# Shaping a nanobody against ribosomal protein uS10

The target is uS10, a protein of the small ribosomal subunit, from Lachnoclostridium phytofermentans.

Target sequence: MANQVMRITLKAYDHHLIDASAGKIIETVKKTGSKVSGPVPLPTKKEIVTVLRAVHKYKDSREQFEQRTHKRLIDIIAPTQKTVDALSRLEMPAGVYIDIKMKAK

Starting nanobody: QVQLVESGGGLVQPGGSLRLSCAASGFTFSDYNMTWVRQAPGKGPEWIAVISTSGGTWRTDSTKGRFTISRDNAKNTLYLQMTSLKPEDTALYYCAKLKMFSFRILYRGPGTQVTVSS

The predicted pose of the binder on its target:
């Protein structure tokens, strides 16, 4: 009666990479006959990384870099056997973190 | 070192029930998604059920809701409750530890044989 829901969370610093990865997952899931919801972008996490440049002798040698962690959610509704098998073989490119869970009832 | 040891298989008549157990050691059991997979002679492996770290589950439609996966993190044990067993359920059943946050199988046990026959 109640549908089984699989939740995939993607994280990456590169928004092009995360969007391409989400698209591949969605395409794969649809080809295996399961319904998909998303991708849903979640708030981007920002971090400031400050480094000192040892070779600058005239100025305060600081550089600041902004790191953004992009997040996407994908829900798979009533995943099929083919969907589970396809996800077990899934390879993510370097720089994409994936977390696959079944939603608790 | 990772160990997974299945038990509870055997010969059972159609309509019977079995409870499979998978004793886990050598890793933090509660941190990993776990699964039961079966393999019948001449067939590829079939995913039976998955249980994630949060306790959410998936089970295959092919068993028509007759099999239920569960886990006891305090006992480091994974279970499969099988009911209304049919001859087509005859297979080697094994548990597997999945890669953290993933459905990729890292380790599997040797399995326990379930045979459903008159």
């Amino acid at each position: 009666m109640a549908n089984q829901v699989m939740r995939i969370t993607l994280k990456a610093y590169d928004h092009h990479l995360i969007d391409a990865s989400a698209g591949k997952i969605i395409e794969t899931v649809k080809k295996t006959g399961s319904k998909v919801s998303g991708p849903v972008p979640l708030p981007t996490k920002k971090e400031i990384v400050t480094v000192l440049r040892a070779v600058h002798k005239y100025k305060d040698s600081r550089e600041q870099f902004e790191q953004r962690t992009h997040k996407r959610l994908i829900d798979i509704i009533a995943p099929t056997q083919k969907t589970v098998d396809a996800l077990s073989r899934l390879e993510m490119p370097a720089g994409v973190y994936i977390d696959i869970k079944m939603k608790a009832k | 070192q990772v160990q997974l040891v299945e038990s509870g298989g055997g010969l059972v008549q159609p309509g019977g029930s079995l409870r499979l157990s998978c004793a886990a050691s050598g890793f933090t059991f509660s941190d990993y998604n776990m699964t039961w997979v079966r393999q019948a002679p001449g067939k590829g492996p079939e995913w039976i059920a998955v249980i994630s770290t949060s306790g959410g589950t998936w089970r295959t439609d092919s068993t028509k809701g007759r099999f239920t996966i569960s886990r006891d993190n305090a006992k480091n044990t994974l279970y499969l409750q099988m009911t209304s067993l049919k001859p087509e359920d005859t297979a080697l059943y094994y548990c597997a530890k999945l890669k953290m946050f993933s459905f990729r199988i890292l380790y599997r046990g040797p399995g326990t044989q379930v045979t459903v026959s008159s």

Every structure and binding effect here comes from a prediction model, not an experiment. Residues are numbered sequentially along each chain, without an antibody scheme.

The nanobody sits across a helix and neighboring strands. Its framework Trp47 lies against the helix at target Gln81, Val84, Asp85 and Ser88, with CDR2's Trp58 nearby. In CDR3, Phe101 forms a backbone hydrogen bond with target Ile100, and Phe103 occupies a mostly hydrophobic patch between helix and strands.

## 1. Ser102 to Gly

Binder Ser102 has no stable contact with the target. With glycine, predicted binding is unchanged, and the starting design remains the current lead. Gly102 only grazes target Ile100, so the serine side chain probably contributes little.

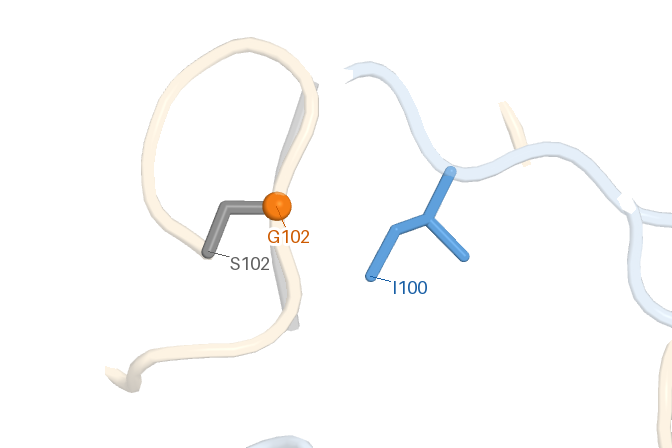
Ser102 to Gly near target Ile100, with the old side chain gray, the new orange and the target blue. Dashes in these pictures mark polar contacts in a single prediction; the text goes by what most predictions agree on, which may be fewer bonds.

## 2. Phe103 to Leu

Binder Phe103 touches target Met6, Val84, Ser88, Ile100 and Met102. The leucine variant ranks slightly better and becomes the current lead. Leu103 trades target Val84 and Met102 for Leu87, and its smaller, branched shape may fit the patch more comfortably.

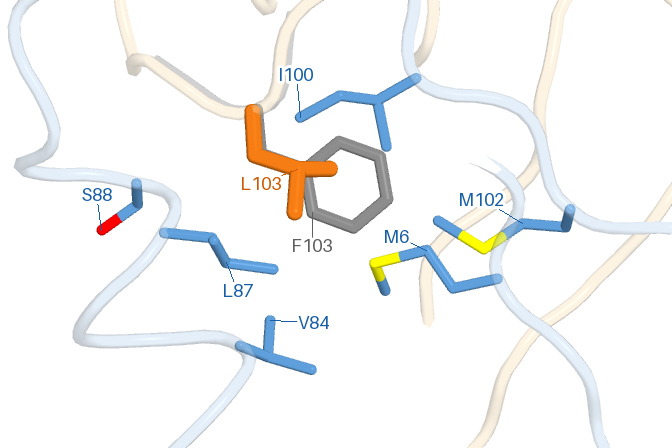
Phe103 to Leu among target Met6, Leu87, Ser88 and Ile100.

## 3. Ser52 to Leu, Met100 to Phe, Leu103 to Phe

Binder Ser52 touches target Met102, binder Met100 lacks a steady partner, and Leu103 fills the patch. Predicted binding is unchanged. Leu52 spreads over target Ile100 to Met102 and Phe103 regains Val84, but binder Phe100 stays unengaged. Binder Asn33 loses its hydrogen bond to target Ile100, so gains and losses may cancel.

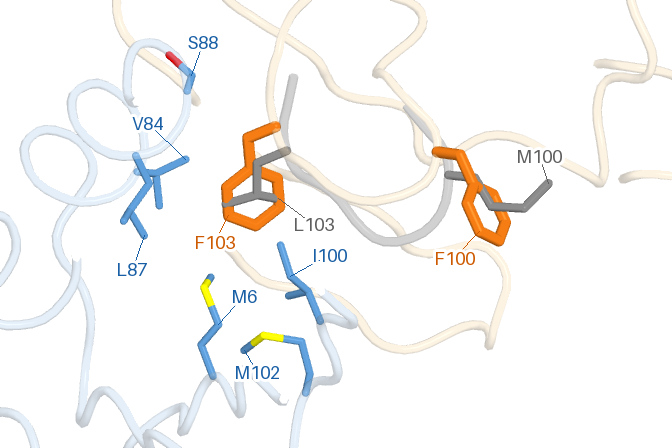
Leu103 to Phe and Met100 to Phe, with target Met6, Val84 and Ile100.

## 4. Ser52 to Leu, Ser54 to Trp, Arg104 to Ser

Both binder serines lie by target Met102, while Arg104 hydrogen-bonds to the backbone of target Leu90. Predicted binding is sharply reduced. The model cannot place this nanobody reliably, so contacts offer no explanation.

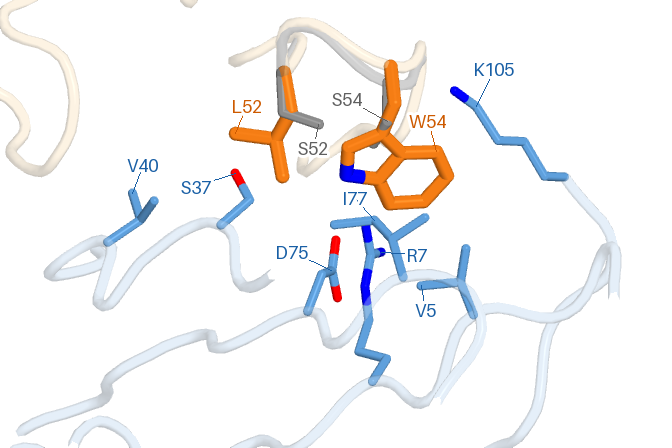
Ser54 to Trp and Ser52 to Leu, with the previous binder overlaid, near target Val5, Arg7 and Ile77.

## 5. Ser52 to Asp, Gly56 to Asp, Leu103 to Phe

Binder Ser52 rests on target Met102, Gly56 skims target Met102 to Ala104, and Leu103 holds the patch. The variant ranks level with the current lead. Asp52 hydrogen-bonds to the Met102 backbone, and Asp56 and Phe103 also reach that residue. Lost hydrogen bonds from binder Asn33 and Arg104 may offset this.

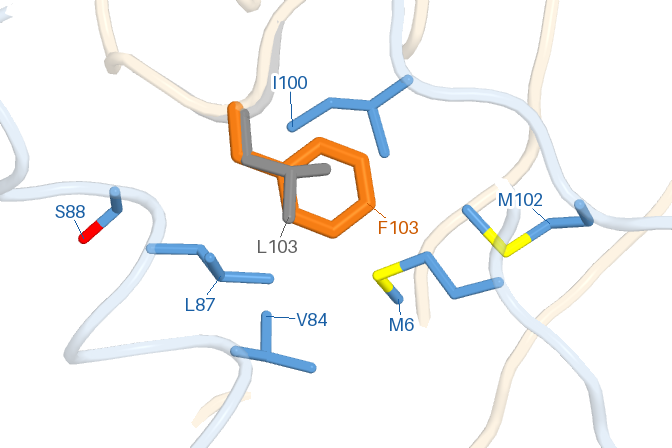
Leu103 to Phe beside target Met6, Val84 and Met102.

## 6. Thr57 to Val, Leu103 to Tyr, Arg104 to Asn

Binder Thr57 brushes target Gln4 and Met102, Leu103 sits in the patch, and Arg104 bonds to target Leu90. This combination ranks far worse, with no trustworthy placement. Burying tyrosine's hydroxyl could be costly, but no mutation is isolated.

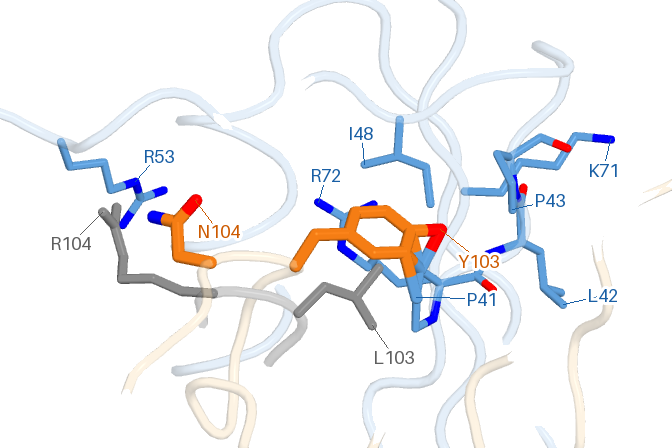
Leu103 to Tyr and Arg104 to Asn, with the previous binder overlaid, near target Pro41, Leu42 and Arg72.

## 7. Ser54 to Asp, Thr57 to Phe, Ser102 to Gly

These binder residues make only glancing contacts around target Gln4, Ile100 and Met102. Predicted binding is improved, and all three mutations carry forward. Asp54 now meets target Lys101, where opposite charges may help, and Phe57 lies against target Ala104. Glycine alone was neutral, which points toward the CDR2 pair.

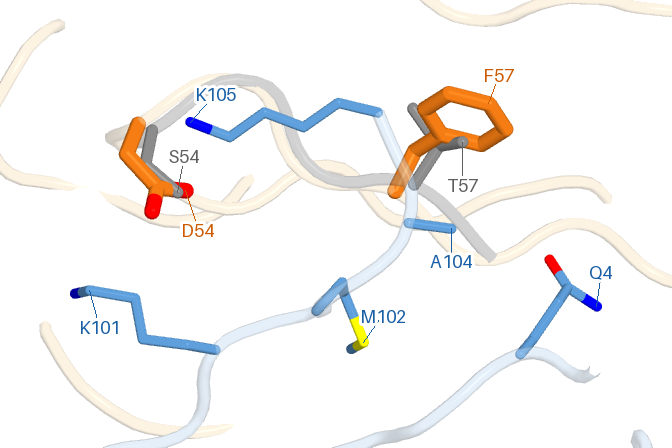
Thr57 to Phe and Ser54 to Asp near target Lys101, Met102 and Ala104.

## 8. Phe101 to Asn

Binder Phe101 leans on target Asp99 and pairs backbones with Ile100. Asparagine leaves predicted binding unchanged. It keeps both contacts, suggesting that the ring is dispensable.

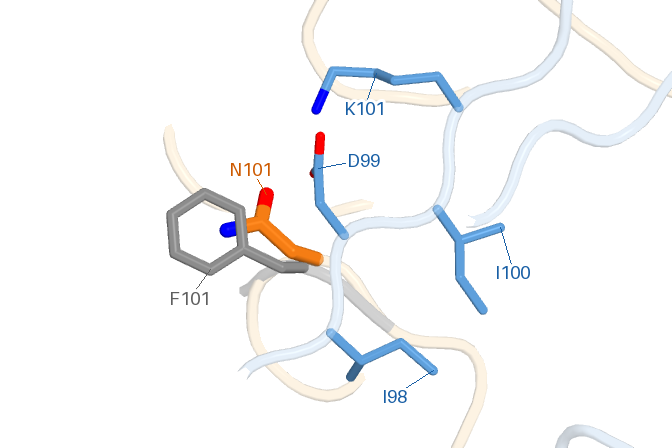
Phe101 to Asn alongside target Asp99 and Ile100.

## 9. Ser52 to Phe, Phe101 to Arg, Leu106 to Glu

Binder Ser52 touches target Lys101 and hydrogen-bonds to Met102, Phe101 lies along the same strand, and Leu106 has no lasting contact. The trio is predicted to boost binding, giving a new current lead. Phe52 covers target Ile100 to Met102, while Arg101 keeps the backbone pairing and brings positive charge near target Asp99. Either could help, as could an indirect effect of the unengaged Glu106.

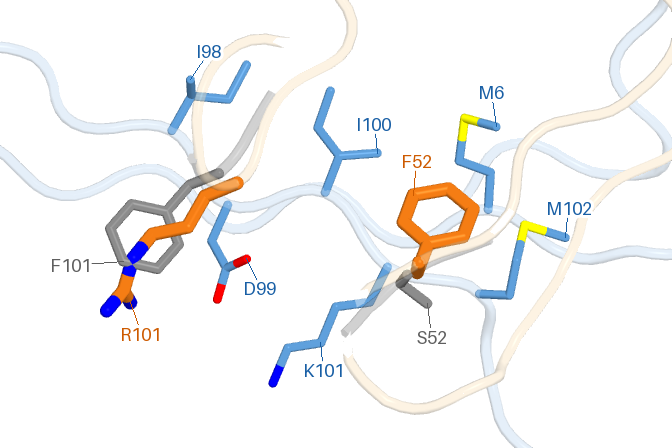
Phe101 to Arg and Ser52 to Phe along target Asp99 to Met102.

## 10. Leu103 to Asn

Binder Leu103 nestles against target Met6, Leu87, Ser88 and Ile100. With asparagine, the nanobody is much less likely to bind, by the model. Asn103 gains a hydrogen bond to the target Val84 backbone but loses Met6. The two side chains are similar in size, so burying a polar amide is the likely cost.

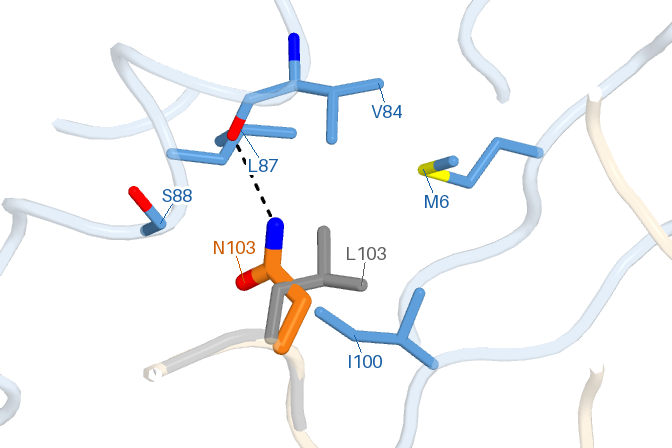
Leu103 to Asn among target Met6, Val84 and Leu87.

## 11. Phe52 to Asp, Phe57 to Thr, Arg101 to Gly

Binder Phe52 and Arg101 line the target strand from Asp99 to Met102, while Phe57 now only skims Gln4 and Met102. Predicted binding is unchanged. Asp52 hydrogen-bonds to target Met102, binder Asn33 recovers its bond, and Gly101 retains the backbone pairing. Hydrogen bonds can apparently replace some packing here.

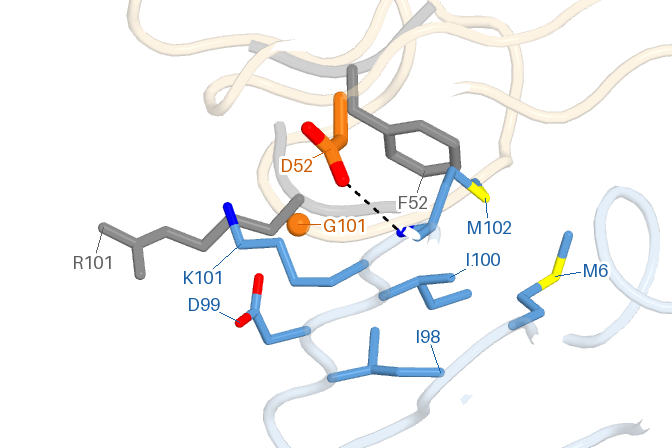
Phe52 to Asp and Arg101 to Gly along target Asp99 to Met102.

## 12. Phe57 to Trp

Binder Phe57 sits loosely by target Gln4 and Met102. Tryptophan ranks about the same. It also brushes target Lys105 but probably remains too exposed to matter.

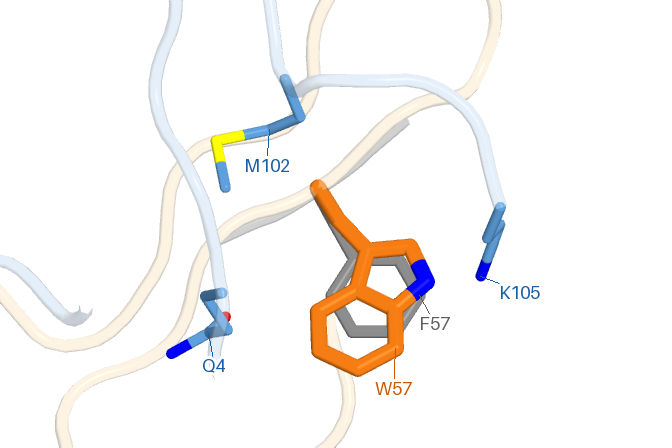
Phe57 to Trp near target Gln4, Met102 and Lys105.

## 13. Arg104 to Gln

Binder Arg104 bonds to the target Leu90 backbone and forms a salt bridge with Glu91. Predicted binding holds steady. Gln104 keeps the hydrogen bond and touches target Ser88, so the salt bridge seems optional.

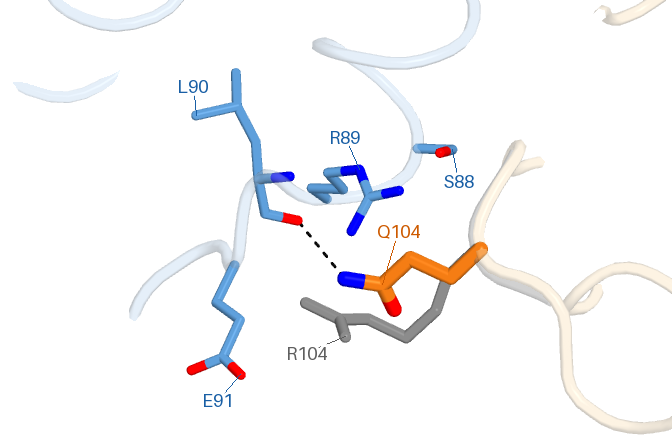
Arg104 to Gln beside target Ser88, Leu90 and Glu91.

## 14. Val50 to Met, Phe52 to Tyr, Arg101 to Met

Binder Val50 hardly reaches target Val84, while Phe52 and Arg101 follow the strand. These mutations are predicted to diminish binding greatly. Tyr52 keeps its predecessor's contacts, Met50 presses on Val84, and Met101 shifts its backbone bond to target Asp99. Binder Trp47 loses a hydrogen bond to target Asp85, and Trp58 loses target Gln4 and Gln81. Crowding by Met50 is one possible cause.

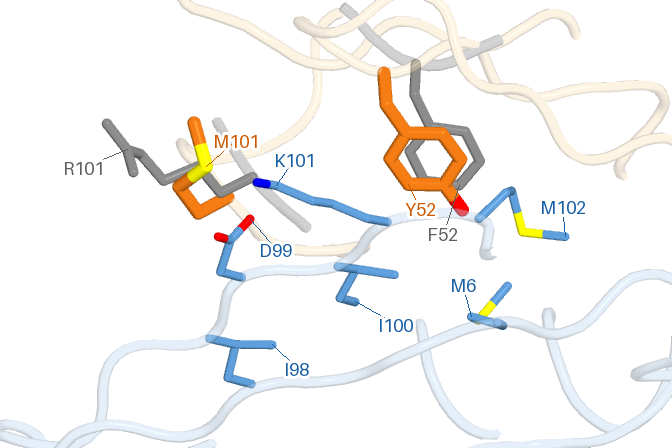
Phe52 to Tyr and Arg101 to Met along target Asp99 to Met102.

## 15. Phe52 to Asp, Arg101 to Phe, Leu103 to Phe

Binder Phe52 and Arg101 hold the strand, with Leu103 in the adjoining patch. Predicted binding is reduced. Asp52 bonds to target Met102 and Phe103 spreads more widely, but Phe101 moves to target Tyr97 and loses its backbone pairing, which may explain the drop.

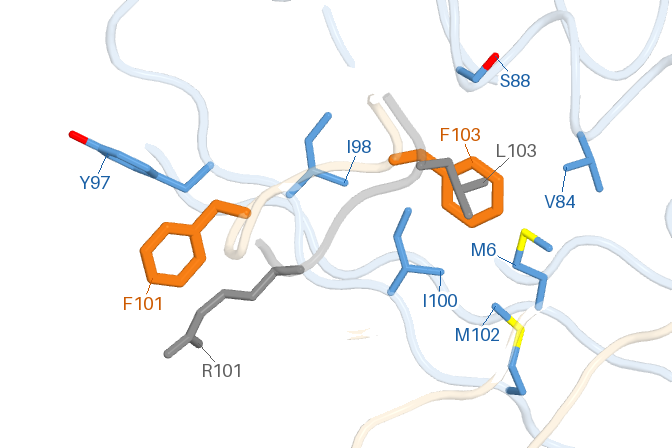
Leu103 to Phe and Arg101 to Phe, with target Val84, Tyr97 and Ile100.

## 16. Phe52 to Leu, Leu103 to Phe, Arg104 to Ser

Binder Phe52 covers the strand, Leu103 the patch, and Arg104 target Leu90 and Glu91. The variant ranks worse. Leu52 keeps the strand contacts, Phe103 adds target Val84, and Ser104 bonds to target Ser88. Binder Arg101 loses its backbone pairing, again a plausible cost.

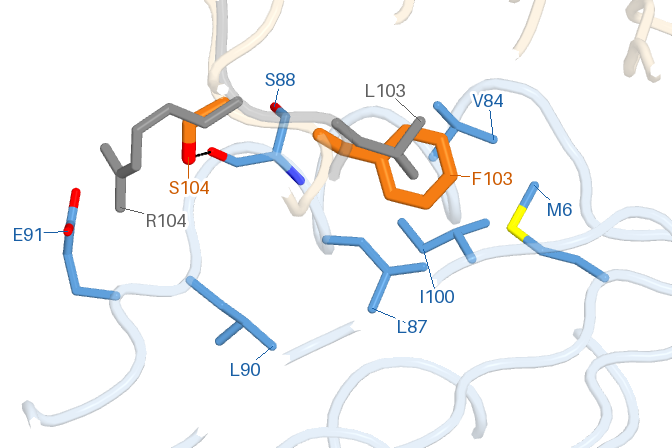
Leu103 to Phe and Arg104 to Ser, with target Ser88, Leu90 and Glu91.

## 17. Gly102 to Phe

Binder Gly102 makes only faint contact with target Ile100. Adding a ring leaves predicted binding unchanged. Phe102 reaches target Met92, Ile98 and Ile100, perhaps offset by binder Arg104 losing its salt bridge, although that loss was harmless in variant 13.

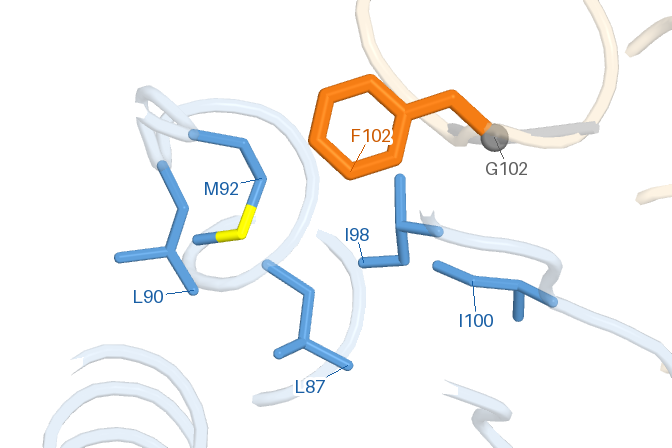
Gly102 to Phe near target Met92, Ile98 and Ile100.

## 18. Phe57 to Thr, Arg101 to Leu, Leu103 to Phe

Binder Phe57 grazes target Gln4 and Met102, Arg101 pairs with the strand, and Leu103 fills the patch. By the model, this variant is less likely to bind. Thr57 stays peripheral, Leu101 keeps the pairing, and Phe103 adds target Val84. Binder Arg104 loses its bond to target Leu90, but variant 12 tolerated that, so the contacts leave the drop unexplained.

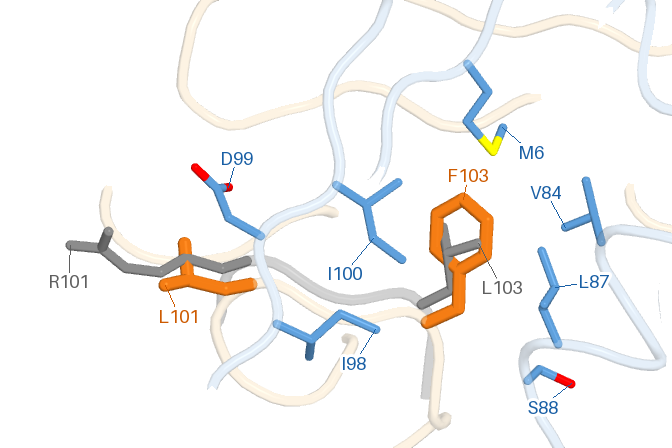
Leu103 to Phe and Arg101 to Leu, with target Val84, Asp99 and Ile100.

## What this target wants

Variant 9 is the best design and ranks far better than the start. It carries Phe52, Asp54, Phe57, Arg101, Gly102, Leu103 and Glu106, and its interface is modelled with confidence.

Final nanobody: QVQLVESGGGLVQPGGSLRLSCAASGFTFSDYNMTWVRQAPGKGPEWIAVIFTDGGFWRTDSTKGRFTISRDNAKNTLYLQMTSLKPEDTALYYCAKLKMRGLRIEYRGPGTQVTVSS

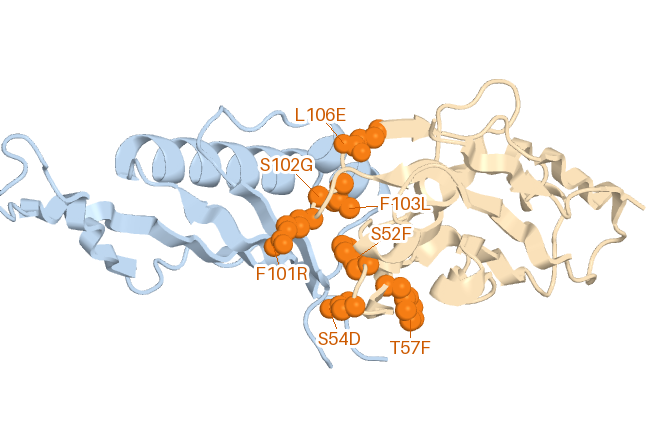
The final complex, with the target pale blue, the binder pale orange and mutated side chains as orange spheres.

The predictions favor a compact hydrophobic residue at binder position 103, against target Met6, Leu87 and Ile100. Leucine slightly outranks phenylalanine, while asparagine is strongly disfavored. They also favor backbone pairing between binder position 101 and target Ile100, which quite different side chains can support.

Binder Trp47 and Trp58 provide broad aromatic contact around the helix, though neither was mutated. Position 52 can serve the strand through packing or hydrogen bonding, and Asp54 may complement target Lys101. Binder positions 57, 102 and 104 tolerate the single mutations tried.

The modelled results argue against polar groups in the hydrophobic patch and against combinations that disturb the backbone pairing or pull the tryptophans away.